# Mutating a nanobody against a Fundidesulfovibrio Hpt domain

The target was an Hpt domain-containing protein from Fundidesulfovibrio, possibly just one domain of the full protein, and the binder was a nanobody (VHH).

Target sequence: MGMTDAREDLAEAIREHFISALGLGESAARSLVGTSRVALRRSMTALGEAMNQGDRASTAFWAHNVKGNLLNTGLMELAGLALAIERAAEDASARLPMDTLDRLARELSRFLA

Starting nanobody: QVQLQESGGGLVQPGGSLRLSCAASGSTSGILVMGWYRQDPGKGRELVALIFNNGIIHYAGSVKGRFTISRDNAKNTVYLEMSSLKPEDTAVYYCNALVVINGKSHRHFWGQGTQVTVSS

Folding the sequences together gives this model.
Amino acid sequence: MGMTDAREDLAEAIREHFISALGLGESAARSLVGTSRVALRRSMTALGEAMNQGDRASTAFWAHNVKGNLLNTGLMELAGLALAIERAAEDASARLPMDTLDRLARELSRFLA
Amino acid sequence: QVQLQESGGGLVQPGGSLRLSCAASGSTSGILVMGWYRQDPGKGRELVALIFNNGIIHYAGSVKGRFTISRDNAKNTVYLEMSSLKPEDTAVYYCNALVVINGKSHRHFWGQGTQVTVSS
Repeated sequence: MGMTDAREDLAEAIREHFISALGLGESAARSLVGTSRVALRRSMTALGEAMNQGDRASTAFWAHNVKGNLLNTGLMELAGLALAIERAAEDASARLPMDTLDRLARELSRFLA
Repeated sequence: QVQLQESGGGLVQPGGSLRLSCAASGSTSGILVMGWYRQDPGKGRELVALIFNNGIIHYAGSVKGRFTISRDNAKNTVYLEMSSLKPEDTAVYYCNALVVINGKSHRHFWGQGTQVTVSS
């Protein structure tokens, strides 16, 4: 566990996850990191737009998508933030958690830049 | 608790085709990726193809262009369409699911394997 978890080098962590968990070679793992970045950038943008509009159905859909993308990359703690957003969107009595979206975006900012 | 059942293996001539199926049952909601690995005697299991829950697909270089992986989400079933089969594709093929447990860890579940033999 060590200090790498506190740094913003998510690309390296994701690459290592693909190699160790799935058995990809290094070149294939690097390529899949890129594919994952594109997918996550798209889903995060759509999630932010849905939340800014107060669109609860779209928020639940895109939060679910973000969660899946994060789980696929091994980023379990960040996937937990996406789950919280999904749950809130599915509960008509809950406010949409803009602070959780902001935390998630901050944690991903360097990876998605 | 995921159970995987493979089917579709068999004996086929070089150049032939086979379709493998892998049906997942049990607690399938946590499945992140399913795929196929194969094993020759004296070697570890070699990745063949993966399909992620978001639709991303990866093939090993040795099978790219000849094999196609697909998924039927309603049936929790993954397929491997194998064409232009070669003797070197002979192996036991194993289905695998990578599953998130309690939102915190990953666990692999394996089928029992199905034999594919490509021989004249």

Every structure and binding outcome here came from computation, and none from experiment. Residues are numbered sequentially along each chain, not by an antibody scheme.

The starting nanobody sat on a largely helical surface. In CDR2, Phe52 nestled among the target's Phe18, Leu22, Leu32 and Asn72, with Leu50 also against Leu22 and Ile56 against Thr35. Its neighbors Asn53 and Asn54 hydrogen-bonded to the target's Asn72 and Asn69, respectively. The binder's Leu47 and His58 covered the target's loop residue Leu24, and framework Tyr37 bonded to the backbone of target Leu22.

The binder's own Leu32, in CDR1, rested on target Leu71. In CDR3, Val100 met the target's Leu71 and Met76, His106 lay against Met76, and His108 hydrogen-bonded to the backbone of Ala21. This design was the first lead, and each mutant was built on the current lead and compared with it.

## 1. Gly103Asp

Gly103Asp, in CDR3, left predicted binding about the same. Glycine had grazed the target's Met76, and aspartate grazed Leu83 instead. A carboxylate has little to offer either hydrophobic side chain, and such light contact probably cost little too.

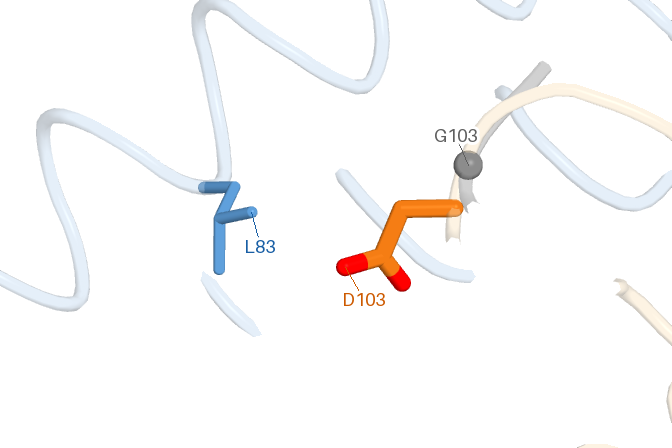
Gly103Asp beside target Leu83, with the old side chain in gray, the new one in orange and target residues in blue. In every panel, a dashed line is a polar contact in that particular model; a bond that most other predictions lack is treated as absent in the text.

## 2. Arg107Glu

Reversing a CDR3 charge with Arg107Glu made no real difference to predicted binding. Neither side chain kept a steady contact with the target, which likely explains the tolerance.

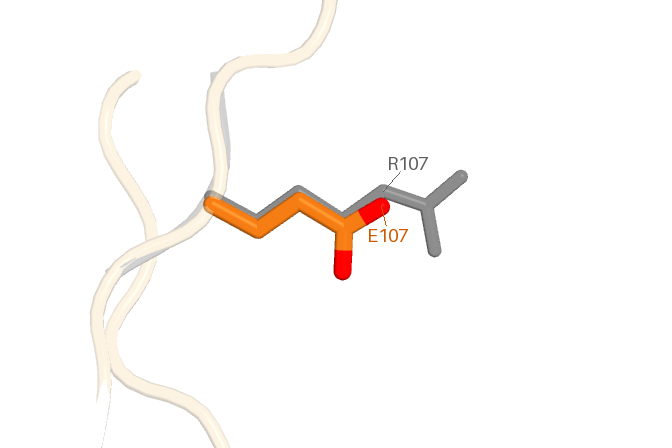
Arg107Glu, with no target residue close enough to be drawn.

## 3. His106Glu/His108Asp

The CDR3 double mutant His106Glu/His108Asp was a far poorer predicted binder. The histidines had rested on target Met76 and bonded to the backbone of target Ala21, but with both turned acidic, the nanobody could not be placed reliably. This mutant alone could not show which change was responsible.

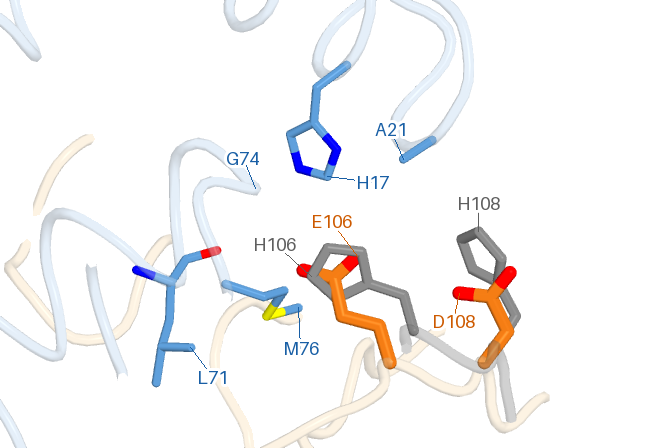
His106Glu/His108Asp with the target's His17, Ala21, Leu71, Gly74 and Met76.

## 4. Leu98Phe

With Leu98Phe, in CDR3, predicted binding held level. Leucine had only skimmed target Leu22, whereas the ring lay against the target's His17, Ala21 and Leu22. There was evidently room for a larger hydrophobic group, but the added contact brought no clear benefit.

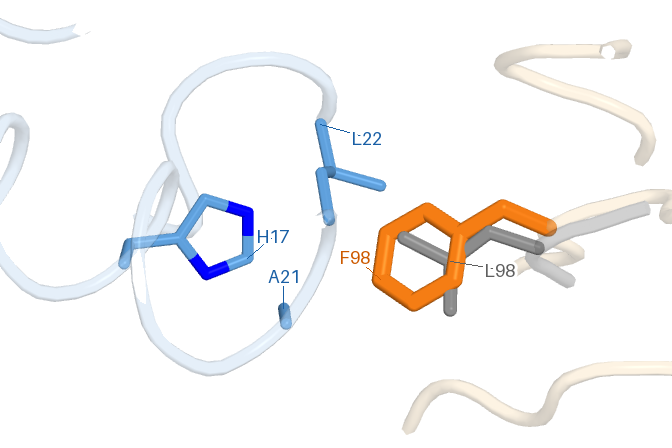
Leu98Phe next to the target's His17, Ala21 and Leu22.

## 5. His106Glu

On its own, His106Glu was predicted to bind much like the current lead. Packing against target Met76 gave way to glancing contact with the target's His17, Leu71, Gly74 and Met76. Since an acid was tolerated here, suspicion for the third mutant's result shifted to His108Asp.

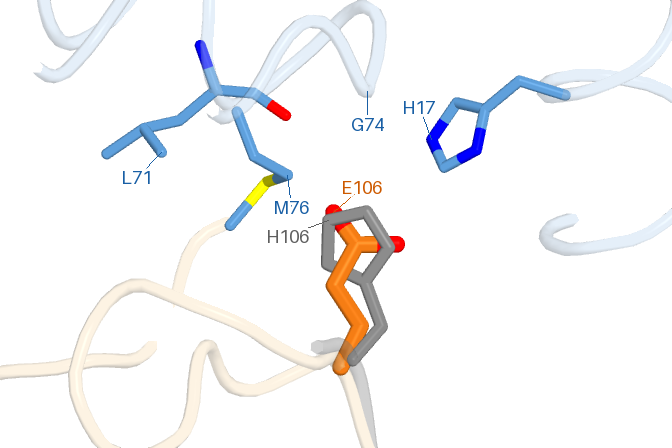
His106Glu near the target's His17, Leu71, Gly74 and Met76.

## 6. Leu98Arg

Leu98Arg was predicted to weaken binding. Arginine leaned on target Ala21 in place of leucine's light touch on Leu22. Elsewhere, the binder's His58 picked up target Ala28, but Phe52 lost target Phe18. Given that phenylalanine had been accepted here, a charge beside this nonpolar patch seemed a likelier problem than bulk.

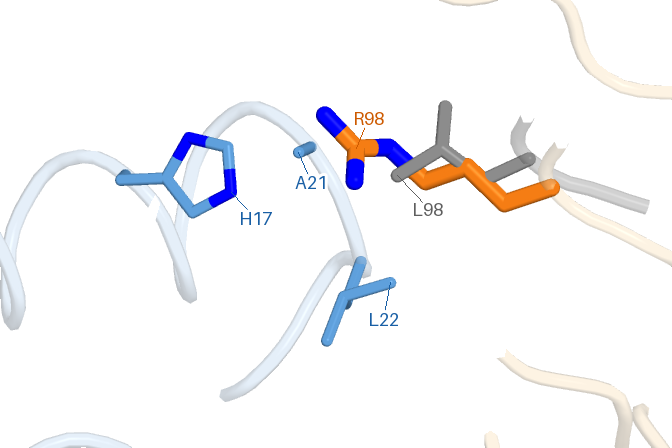
Leu98Arg with the target's His17, Ala21 and Leu22.

## 7. Leu32Ile

Leu32Ile, in the binder's CDR1, had little effect on predicted binding. Both isomers sat against target Leu71, suggesting that this hydrophobic contact was not sensitive to where the side chain branched.

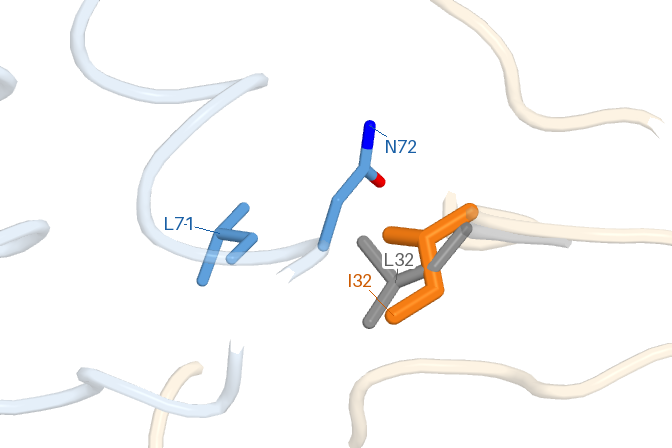
The binder's Leu32Ile beside the target's Leu71 and Asn72.

## 8. His108Asn

His108Asn gave a better predicted binder and became the current lead. Histidine's hydrogen bond to the backbone of target Ala21 was reduced to a faint contact, while the binder's Leu98 settled against the target's Ala21 and Leu22. The smaller, neutral amide may have let CDR3 fit more closely against this helix.

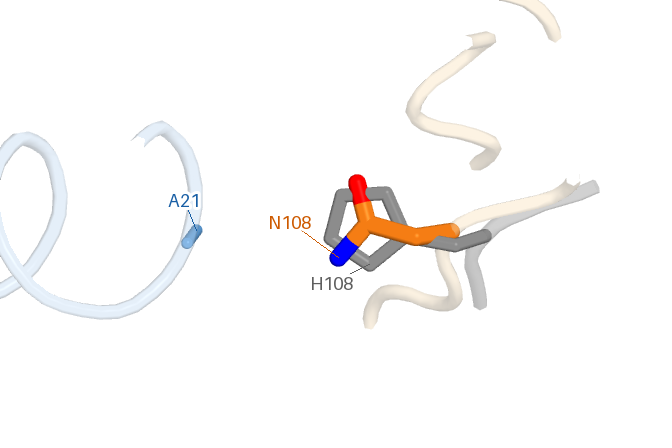
His108Asn beside target Ala21.

## 9. His106Asp

Predicted binding was essentially unchanged by His106Asp. In the current lead, His106 lay against the target's His17 and Met76, and aspartate kept only Met76. As with glutamate, a negative charge here seemed neither to help nor to harm.

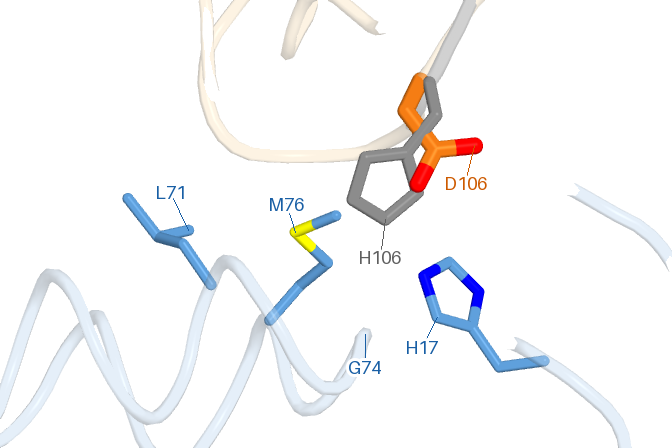
His106Asp with the target's His17, Leu71, Gly74 and Met76.

## 10. Asn108Asp

Asn108Asp was predicted to weaken binding sharply. Asparagine had lightly touched target Ala21, and with aspartate no dependable binding arrangement emerged, just as in the third mutant. The two residues are almost the same size, which pointed to chemistry. Aspartate is charged and cannot donate a hydrogen bond, so it may have been a poor neighbor for the backbone carbonyls around Ala21.

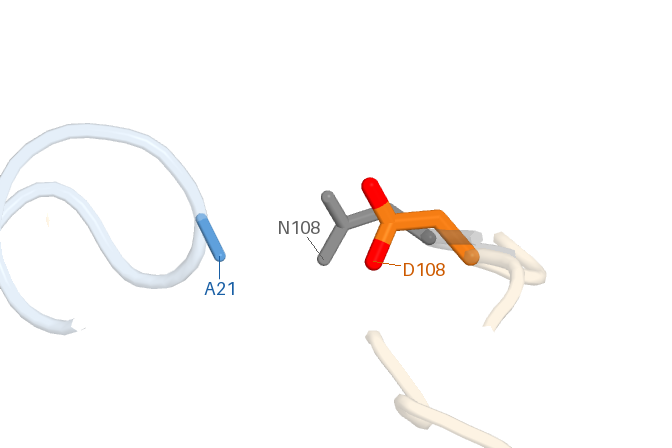
Asn108Asp next to target Ala21.

## 11. Val100Leu/His106Glu

Combining Val100Leu/His106Glu in CDR3 produced a poorer predicted binder. Valine had rested on target Met76, and leucine reached Leu71 as well. Glu106 kept target Met76 but lost His17, and the binder's Asn54 gained a hydrogen bond to target Asn72.

These contacts did not explain the decline. His106Glu had been harmless in the starting design, making the larger leucine a suspect, but Val100Leu was never tested alone.

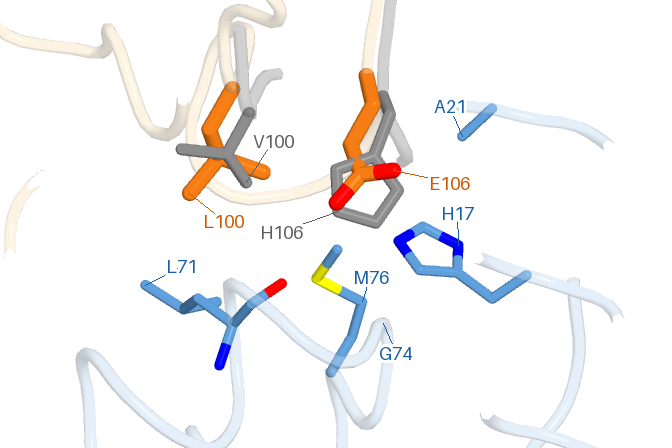
Val100Leu/His106Glu among the target's His17, Ala21, Leu71, Gly74 and Met76.

## 12. Phe52Trp

Phe52Trp, in CDR2, was a much poorer predicted binder. Tryptophan kept the target's Leu32 and Asn72, even hydrogen-bonding to the latter, but let go of Phe18 and Leu22. The binder's Ile56 gained target Ala39, while Val33 lost target Leu22 and Val100 lost target Met76. The larger ring probably could not fit phenylalanine's hydrophobic niche and shifted the surrounding interface.

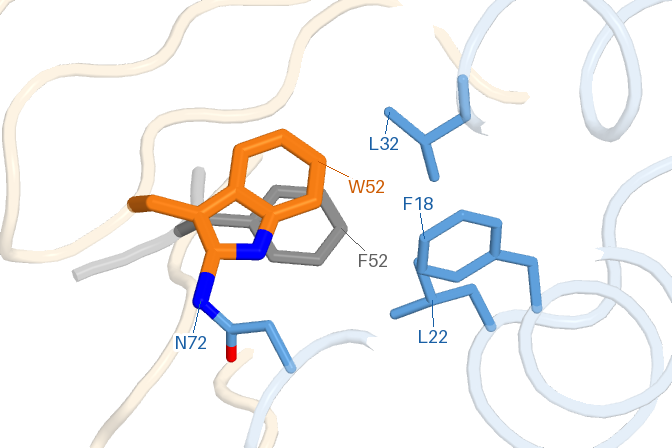
Phe52Trp with the target's Phe18, Leu22, Leu32 and Asn72.

## 13. Leu50Tyr

Also in CDR2, Leu50Tyr was predicted to weaken binding greatly. Leucine had sat against target Leu22, and tyrosine spread across the target's Leu22, Leu24 and Leu32. Despite that wider reach, the rigid ring may have crowded the site or buried its hydroxyl among leucines that could not bond to it.

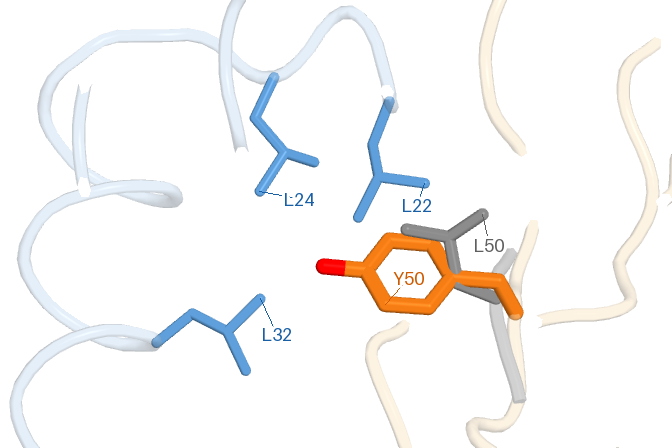
Leu50Tyr among the target's Leu22, Leu24 and Leu32.

## 14. Asn108Trp

A far poorer predicted binder came from Asn108Trp. Where asparagine had brushed target Ala21, tryptophan bonded to its backbone and pressed against both Ala21 and Leu22. However, the binder's Val33, Phe52 and Leu98 lost the target's Leu22, Phe18 and Ala21, respectively. The bulky ring seemed to make its contacts at the expense of the rest of the interface.

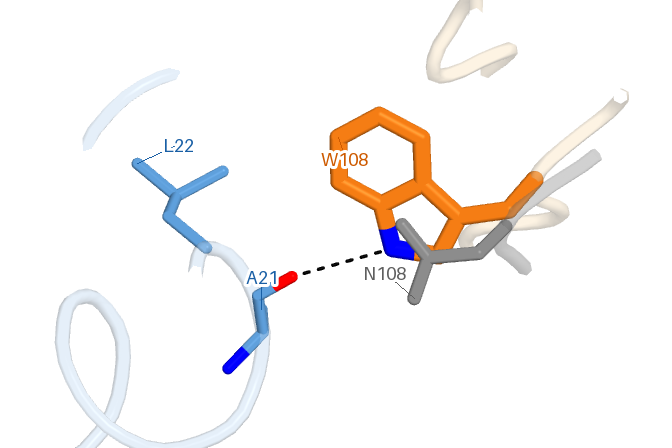
Asn108Trp against the target's Ala21 and Leu22.

## 15. His106Val

His106Val was predicted to strengthen binding, and it joined Asn108 in the current lead. Histidine had contacted the target's His17 and Met76, whereas valine rested on His17 alone, so contacts did not account for the gain. One possibility is that valine, which branches close to the backbone and favors extended conformations, steadied this stretch of CDR3.

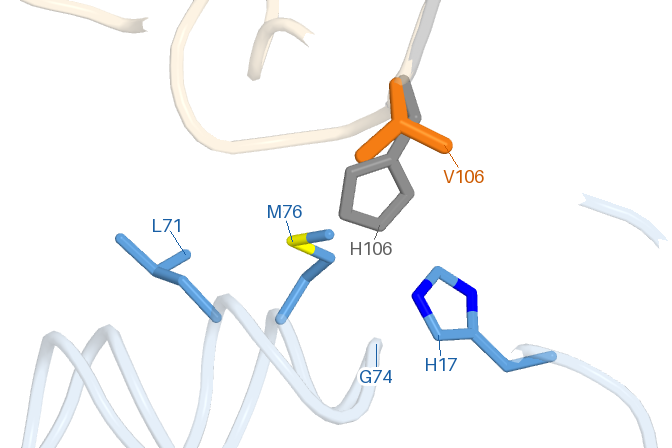
His106Val with the target's His17, Leu71, Gly74 and Met76.

## 16. Val33Lys/Gly103Leu

Val33Lys/Gly103Leu, spanning CDR1 and CDR3, was a poorer predicted binder. Lysine kept valine's contact with target Leu22, and Leu103 reached target Leu71 where glycine had only grazed Met76. Meanwhile, the binder's Phe52 lost target Phe18 and Leu98 lost target Leu22. A charge beside the hydrophobic Leu22 was a plausible cause, though the two mutations were not separated.

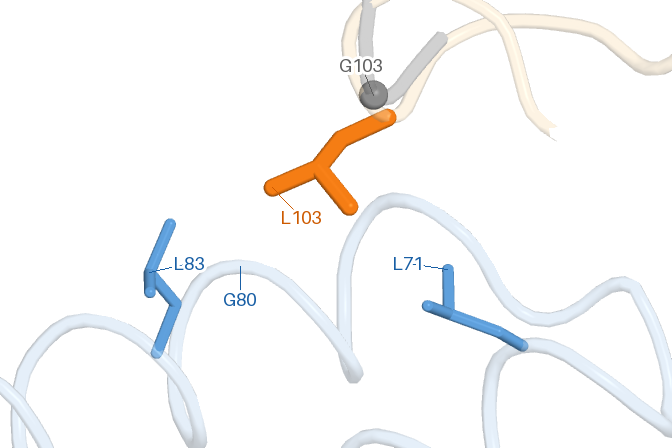
Gly103Leu near the target's Leu71, Gly80 and Leu83.

## 17. Val106Thr

Val106Thr neither raised nor lowered predicted binding appreciably. Valine's packing on target His17 loosened to a light touch on His17 and Met76. Threonine is polar but shares valine's branched shape, consistent with shape mattering more here than hydrophobic contact.

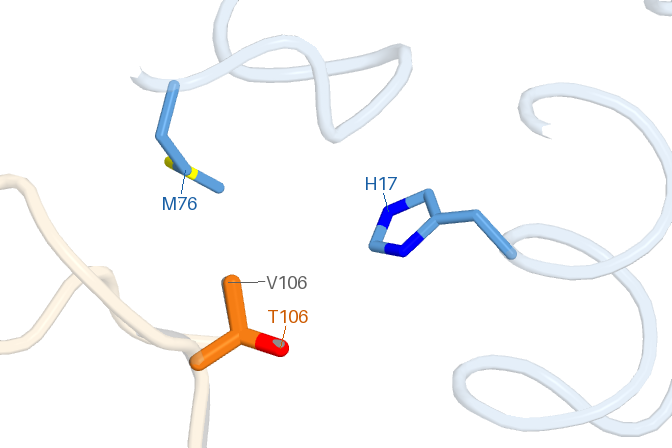
Val106Thr beside the target's His17 and Met76.

## 18. Val33Ile/Gly103Phe

Val33Ile/Gly103Phe was a better predicted binder, and both mutations entered the current lead. Isoleucine maintained the nonpolar contact with target Leu22. Phe103 turned glycine's slight touch on target Met76 into broad packing across the target's Lys67, Leu71, Ala79, Gly80 and Leu83. The binder's His58 also gained target Leu32, while Phe52 and Leu98 lost target Leu22.

Small residues such as Ala79 and Gly80 can leave a hollow on a helix that suits a flat ring. That made Phe103 an appealing explanation, but the gain could only be assigned to the pair.

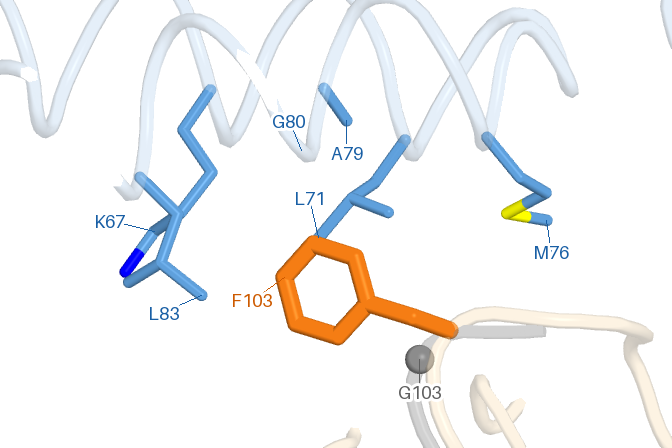
Gly103Phe with the target's Lys67, Leu71, Met76, Ala79, Gly80 and Leu83.

## 19. Lys104Arg

Lys104Arg, in CDR3, left predicted binding where it was. Both long, positively charged side chains only skimmed target Met76, so the swap probably changed little at the interface.

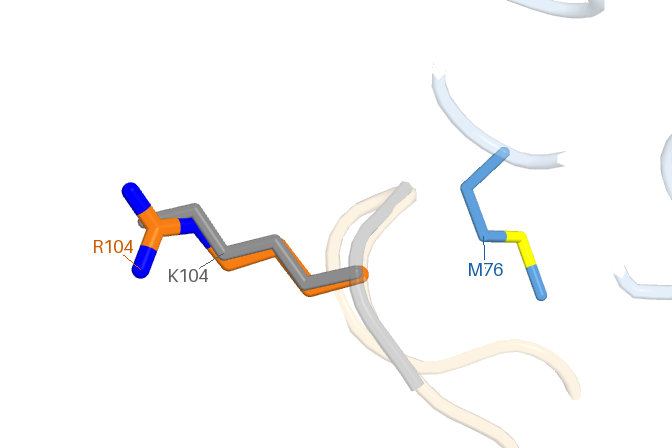
Lys104Arg near target Met76.

## The final design

The best design was the eighteenth mutant, carrying Val33Ile/Gly103Phe/His106Val/His108Asn relative to the start. It was a far better predicted binder than the starting nanobody, with a confidently modelled interface in which Asn108 hydrogen-bonded to the backbone of target Ala21.

Final sequence: QVQLQESGGGLVQPGGSLRLSCAASGSTSGILIMGWYRQDPGKGRELVALIFNNGIIHYAGSVKGRFTISRDNAKNTVYLEMSSLKPEDTAVYYCNALVVINFKSVRNFWGQGTQVTVSS

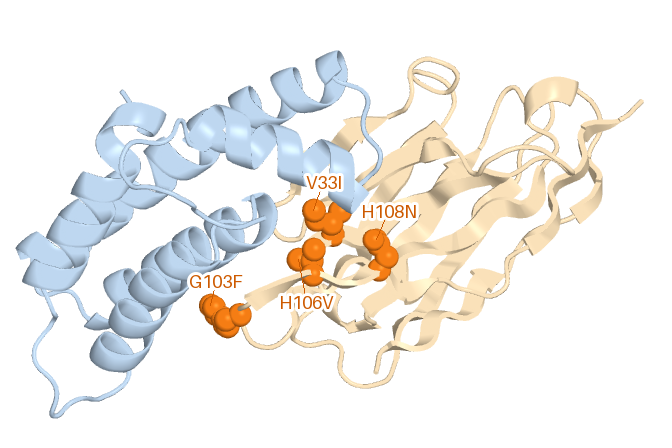
The final complex, with the target in pale blue, the binder in pale orange and the side chains that differ from the start as orange spheres.

## What this target wants from a binder

The predictions favored closely fitted hydrophobic side chains over the target's Phe18, Leu22, Leu24 and Leu32. On the binder, that meant Phe52 and Leu50, supported by Leu47 and a nonpolar residue at 33. Contact between Phe52 and target Phe18 disappeared in several poorer predicted binders. Hydrogen bonds from the binder's Tyr37, Asn53 and Asn54 persisted in the final design, though these positions were never mutated.

Around the target's Leu71 and Met76, the favored design used binder Leu32 (isoleucine served equally), Val100 and Phe103, the last introduced together with Ile33 and extending to target Leu83. Near the target's His17 and Ala21, the predictions preferred small, neutral asparagine at binder position 108, branched valine or threonine at 106, and leucine or phenylalanine at 98.

They argued most strongly against aspartate or tryptophan at binder position 108, tryptophan at 52 and tyrosine at 50. Arginine at 98 was also unfavorable, while Lys33 and Leu100 were suspect only from double mutants. Overall, they favored covering the target's hydrophobic surface without crowding the side chains that already fit.